A lone histidine sits on a helical stretch of this site, which also takes in strand residues and loops rich in hydrophobic side chains. The target is the polyisoprenoid-binding protein YceI from Actinomycetes, and the binder is a helical minibinder of 63 residues.

Target sequence: MQITIPTGRYTVDAAHSSVTFTTRFVIARVKGTFTDVSGTVEVAEDPAKSTVSAEIAVNSVHTAVEARDEHLRSADFFDVANHPTARFTSTELVPDGERYTLRGDLTIRGTTRPVEFDLYALGSGTDHTGAFRIGFRASTRVSRNAFGVNGNISAPGGPALIGDATDLTLEIQAILAS

Starting binder: GKEAIEAEELEVFAEFMRLLMEYLEKEAAGRPEDEARMAELDIRLNALLERLWELDYRLKYGQ

A model of the two together, with the target as the first chain:
Amino acid sequence: MQITIPTGRYTVDAAHSSVTFTTRFVIARVKGTFTDVSGTVEVAEDPAKSTVSAEIAVNSVHTAVEARDEHLRSADFFDVANHPTARFTSTELVPDGERYTLRGDLTIRGTTRPVEFDLYALGSGTDHTGAFRIGFRASTRVSRNAFGVNGNISAPGGPALIGDATDLTLEIQAILAS
Amino acid sequence: GKEAIEAEELEVFAEFMRLLMEYLEKEAAGRPEDEARMAELDIRLNALLERLWELDYRLKYGQ
Repeated sequence: MQITIPTGRYTVDAAHSSVTFTTRFVIARVKGTFTDVSGTVEVAEDPAKSTVSAEIAVNSVHTAVEARDEHLRSADFFDVANHPTARFTSTELVPDGERYTLRGDLTIRGTTRPVEFDLYALGSGTDHTGAFRIGFRASTRVSRNAFGVNGNISAPGGPALIGDATDLTLEIQAILAS
Repeated sequence: GKEAIEAEELEVFAEFMRLLMEYLEKEAAGRPEDEARMAELDIRLNALLERLWELDYRLKYGQ
């Protein structure tokens, strides 16, 4: 028997959520996280009419290498001084078997593009404090160059070392507002 | 200075290319006896790439 998800407004629990990007750097993959995430999920009676709004503070980027994190915040990449947040606002949630396609407008570095996430429910239920939680994973692949996040590294006279394709993975927990 | 950073970047890149060529040869060969060396190369190659990123950043924004 499936637990029915209560309708209403859920608030993203940043402490139990992750926003991750992965981009190729020659033979390696650079993986980073944004630790400052916020947002809301409006759960409708028809799940397909539910909506998502999310925001990250881009200065929270973390790749475990300080010089890289500073470079990513610079005008070469995210340009945090002029574009302190990245934002997503859903436009459509389309059921597809056990998953959903979550469409919406993604804004990074001041550029807005329509994107689609593959969305999976991870579970729901009441936690030990009595709060009702929902969990989901969303993933997509974007072109970072399409958002103007097109900084790169090359050896003198050599090719660019950082790839364009960037995987975005969100694992979100959200708590039903009281 | 800038000249010193550029010289180090060339040295790091040369070492990176040398180790990368060894890594790719061993990856293609797939010999079980190379697994320990492959793990060493992976660690070293990633460290050199991180250093390349740092040096490139310093050339653009540092002194």

All structures here are modelled, and every verdict on binding is a prediction drawn from them, not a measurement. Each trial changes one binder residue in the parent, the best design so far.

In trial 1, Y57->Q on helix 2 is expected to hurt binding. An aromatic ring gives way to a flexible amide, which may offer less packing surface. Neither design docks reliably in the model, so there are no contacts to check this against.

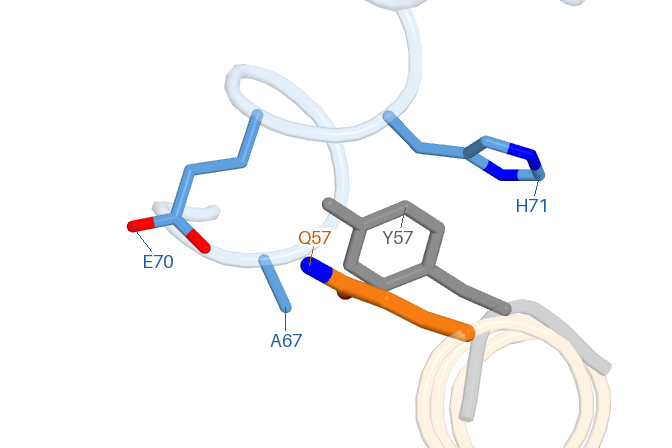
Y57->Q, with the old side chain in gray, the new one in orange, and target A67, E70 and H71 in blue. These views use one predicted model apiece and draw its polar contacts as dashes; only those that persist from model to model count as bonds in the text.

Trial 2 makes E9->D on helix 1, and the predicted effect is negative. The charge stays while the side chain loses a methylene, so reach may matter, although the binder's placement remains uncertain.

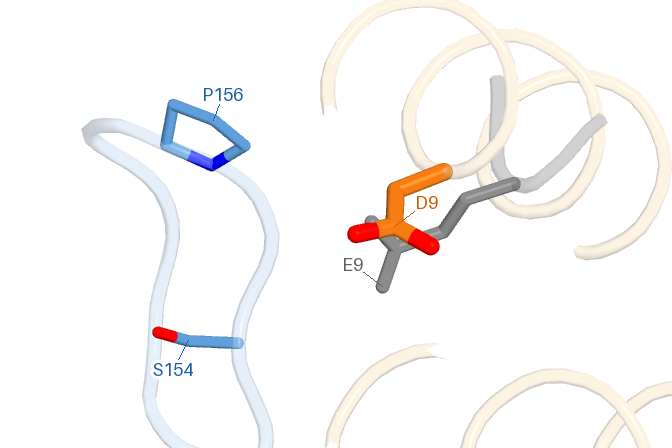
E9->D with target S154 and P156.

L49->W on helix 2, in trial 3, leaves predicted binding about the same. The indole is much bulkier than leucine, but it brings no dependable pose, and the parent keeps L49.

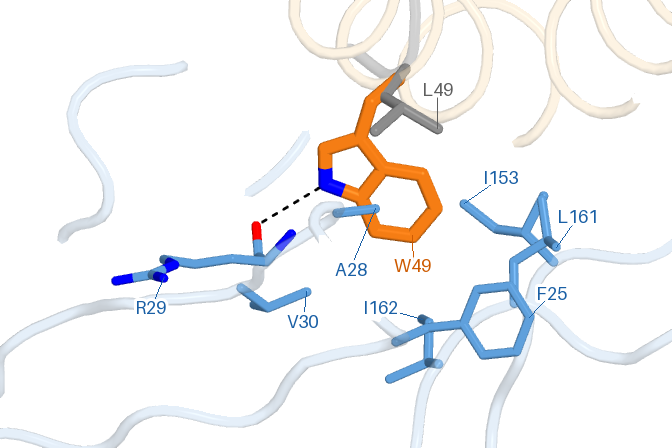
L49->W among target residues including F25, A28, V30 and L161.

Trial 4, Y23->R on helix 1, is predicted to diminish binding. A largely nonpolar ring becomes a long, positively charged chain. Without trustworthy contacts, the lost ring and the added charge are both possible causes.

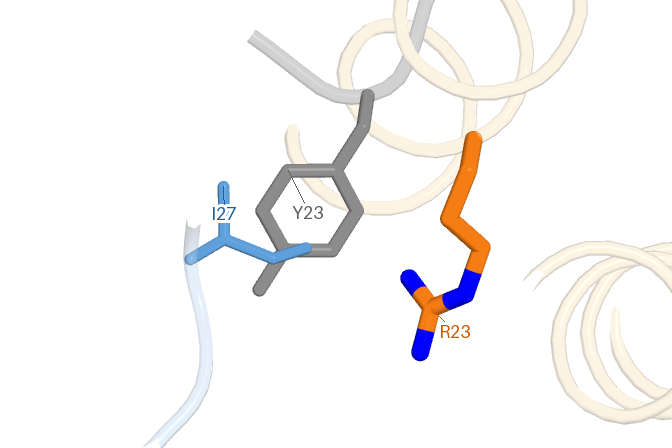
Y23->R with target I27.

For Y57->N in trial 5, the predicted effect is negative. The pose is still unresolved, but amides of two lengths have now fallen short of tyrosine, suggesting that its ring is useful.

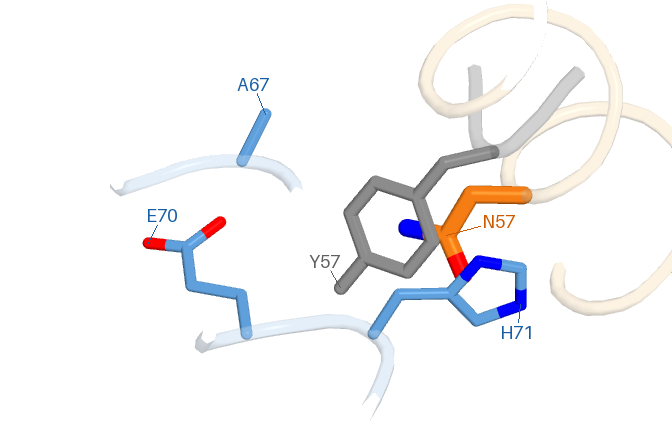
Y57->N with target A67, E70 and H71.

Trial 6 introduces D56->Y on helix 2, which is expected to hurt. A small carboxylate becomes a large neutral ring, and neither model is certain enough to show whether size or charge is responsible.

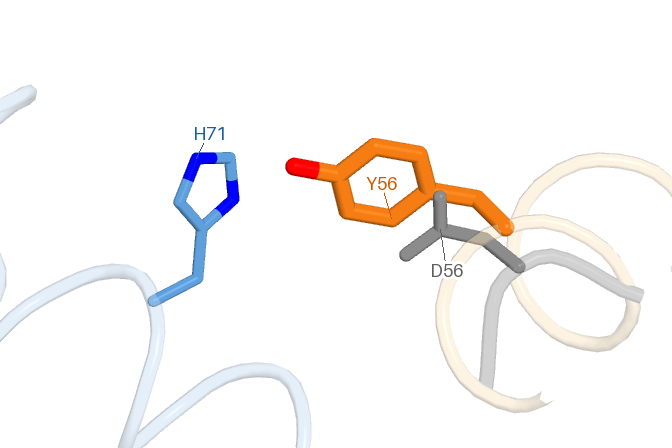
D56->Y with target H71, the old binder overlaid on the new pose.

Y57->D, in trial 7, is predicted to diminish binding. Again no contacts can be assigned. Since neutral and acidic replacements all fare worse, losing tyrosine is a simpler explanation than gaining a charge. The starting design remains the parent.

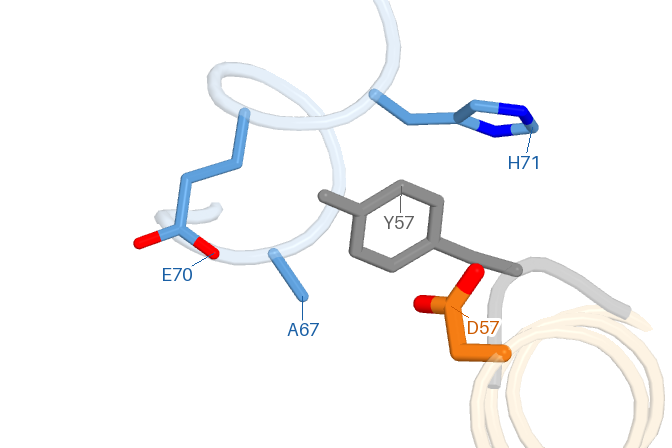
Y57->D with target A67, E70 and H71.

In trial 8, E50->D on helix 2 is expected to help greatly. Where the parent has no reliable placement, this variant settles into a defined one, with D50 resting against target V65 and forming a salt bridge with target R68. Both acids carry the same charge, so the gain is probably geometric: the shorter, less flexible aspartate may hold its carboxylate where the arginine can meet it. The change is carried forward.

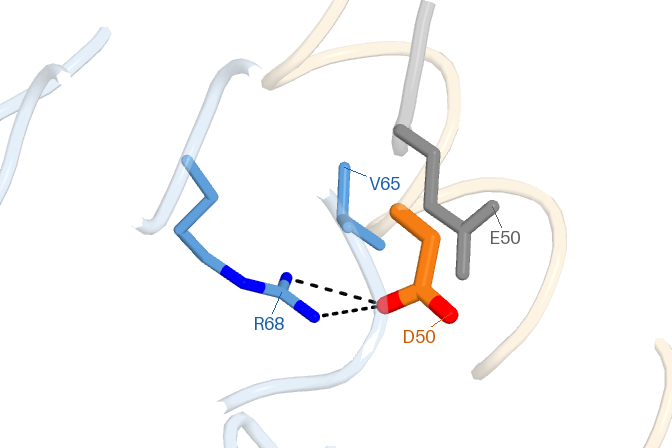
E50->D with target V65 and R68.

Trial 9, L49->Y, is predicted to boost binding strongly. Leucine touches target A28, V30 and I162. Tyrosine keeps A28 and V30, gives up I162, and adds F25, R29 and L161, along with a hydrogen bond to the L161 backbone. Elsewhere, binder F13 gains contact with target P159 and L161, and binder E54 with target A67. Target H71 loses its hydrogen bond from binder W53 and its contact with binder Y61.

A ring tipped with a hydroxyl plausibly suits a hydrophobic patch with an accessible backbone group. Tryptophan's neutral result hints that bulk alone is insufficient, but it comes from a parent lacking D50, so the comparison is imperfect. Y49 joins D50 in the parent.

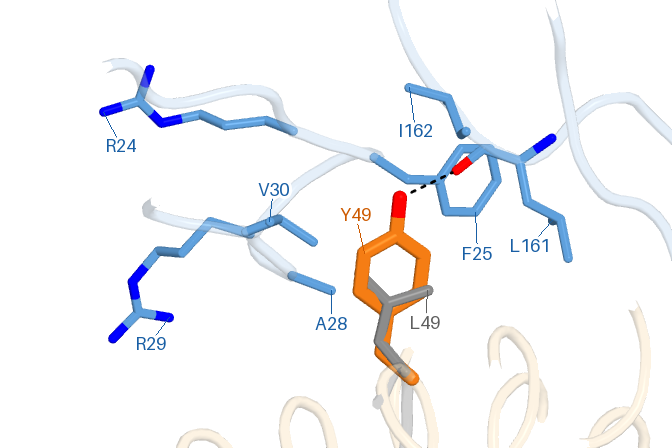
L49->Y among target residues including F25, A28, R29, V30, L161 and I162.

With L45->V on helix 2, in trial 10, the predicted effect is positive. Both side chains lie against target I27, so their own contacts do not explain the gain. Binder L20, however, now reaches I27 too, and the smaller valine may let this target loop nestle closer to helix 1. The parent takes on V45.

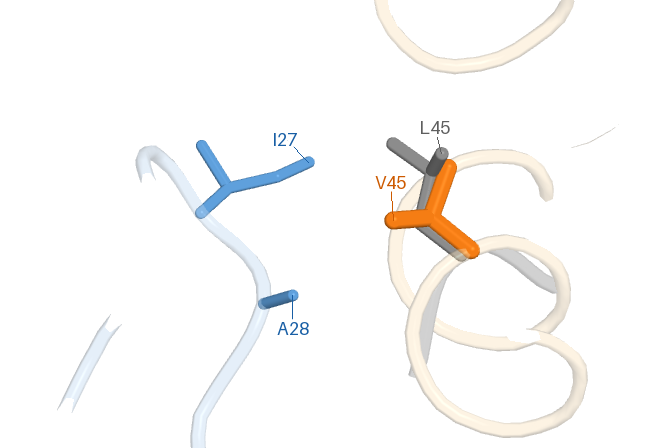
L45->V with target I27 and A28.

Trial 11, E9->M, is expected to make little difference. Glutamate touches target A155 and P156, whereas methionine touches only P156. The charge appears dispensable, and the poorer showing of aspartate in an earlier parent fits the idea that length counts for more along this loop. E9 stays.

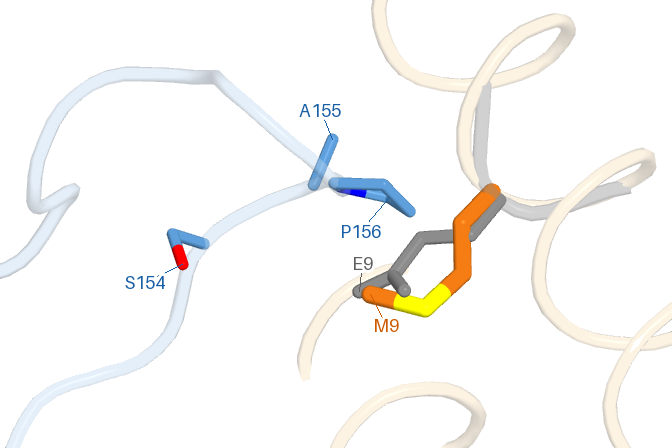
E9->M with target S154, A155 and P156.

L20->K on helix 1, in trial 12, is predicted to diminish binding sharply. Leucine sits against target V26 and I27, and with lysine the model can no longer place the binder with confidence. The likely cost is pressing a charged amine, which prefers water, against hydrocarbon side chains. The parent keeps L20.

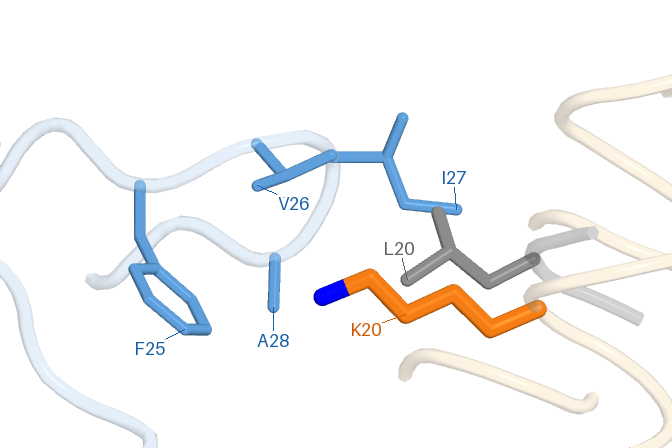
L20->K with target F25, V26, I27 and A28.

Trial 13 makes D50->Y, and the predicted effect is strongly negative. Aspartate contacts target V65 and pairs with R68, while the tyrosine variant has no reliable pose. Tyrosine cannot form that salt bridge and may also crowd the surface. Together with the glutamate result, this suggests a preference for a side chain that is both short and acidic. D50 is retained.

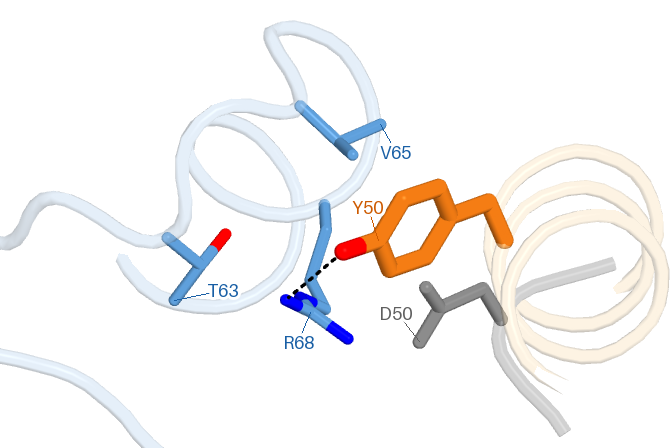
D50->Y with target T63, V65 and R68.

For L20->M in trial 14, the predicted effect is neutral. Methionine preserves the contacts with target V26 and I27 and extends to F25, with no evident benefit. It is long and flexible like lysine but uncharged, which supports charge as the problem with K20. The parent is unchanged.

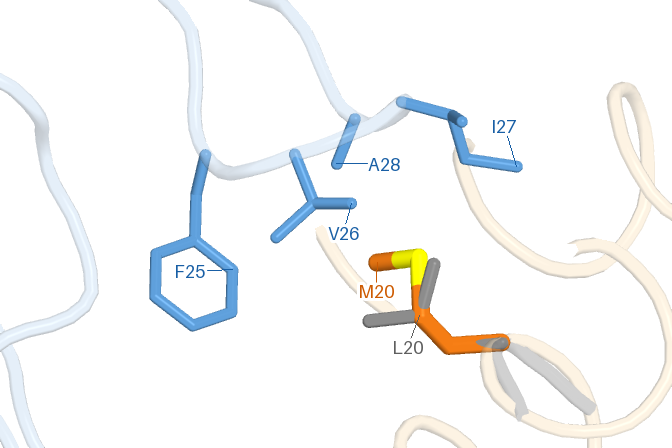
L20->M with target F25, V26, I27 and A28.

In trial 15, K60->R on helix 2 is expected neither to help nor to hurt. Each residue makes a hydrogen bond to the backbone of target N152, so either long, basic donor seems adequate. K60 stays.

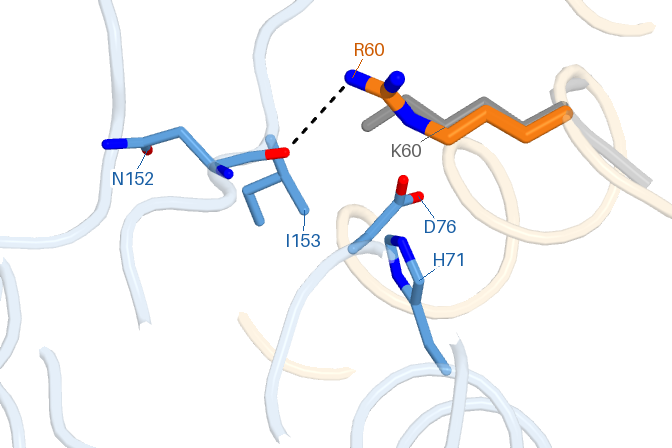
K60->R with target H71, D76, N152 and I153.

The best design overall is the one from trial 10, carrying L45->V/L49->Y/E50->D. Its interface is confidently modelled, and it is predicted to bind far better than the start.

Final binder: GKEAIEAEELEVFAEFMRLLMEYLEKEAAGRPEDEARMAELDIRVNALYDRLWELDYRLKYGQ

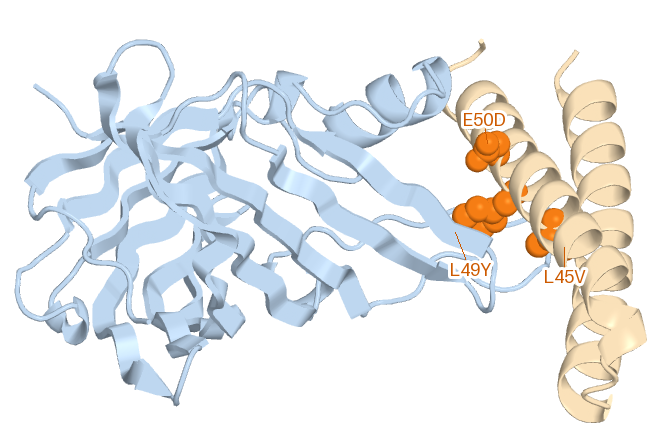
The final complex, with the target in pale blue, the binder in pale orange, and side chains that differ from the start as orange spheres.

The predictions favor a binder whose helix 2 presents a short acid at position 50 to target R68, and a tyrosine at 49 to cover target F25, A28 and V30 while bonding to the L161 backbone. Valine is preferred to leucine at 45, and tyrosine to smaller polar residues at 57, where it lies over target A67, E70 and H71. Either lysine or arginine serves at 60. Binder W53 sits among target V30, R68, L72, F77, I153 and I162, while binder D42 and N46 engage target R29 through a salt bridge and a backbone hydrogen bond. These three are never varied, so their importance is inferred from the structure alone.

On helix 1, the predictions favor leucine or methionine at 20 against target V26 and I27, and a side chain at 9 with the reach of glutamate or methionine, beside target P156. They argue most strongly against lysine at 20 and against glutamate or tyrosine at 50. With less structural support, they also advise against shortening E9, putting arginine in place of Y23, which rests on target I27, or putting tyrosine in place of D56, which bonds to the backbone of target S154.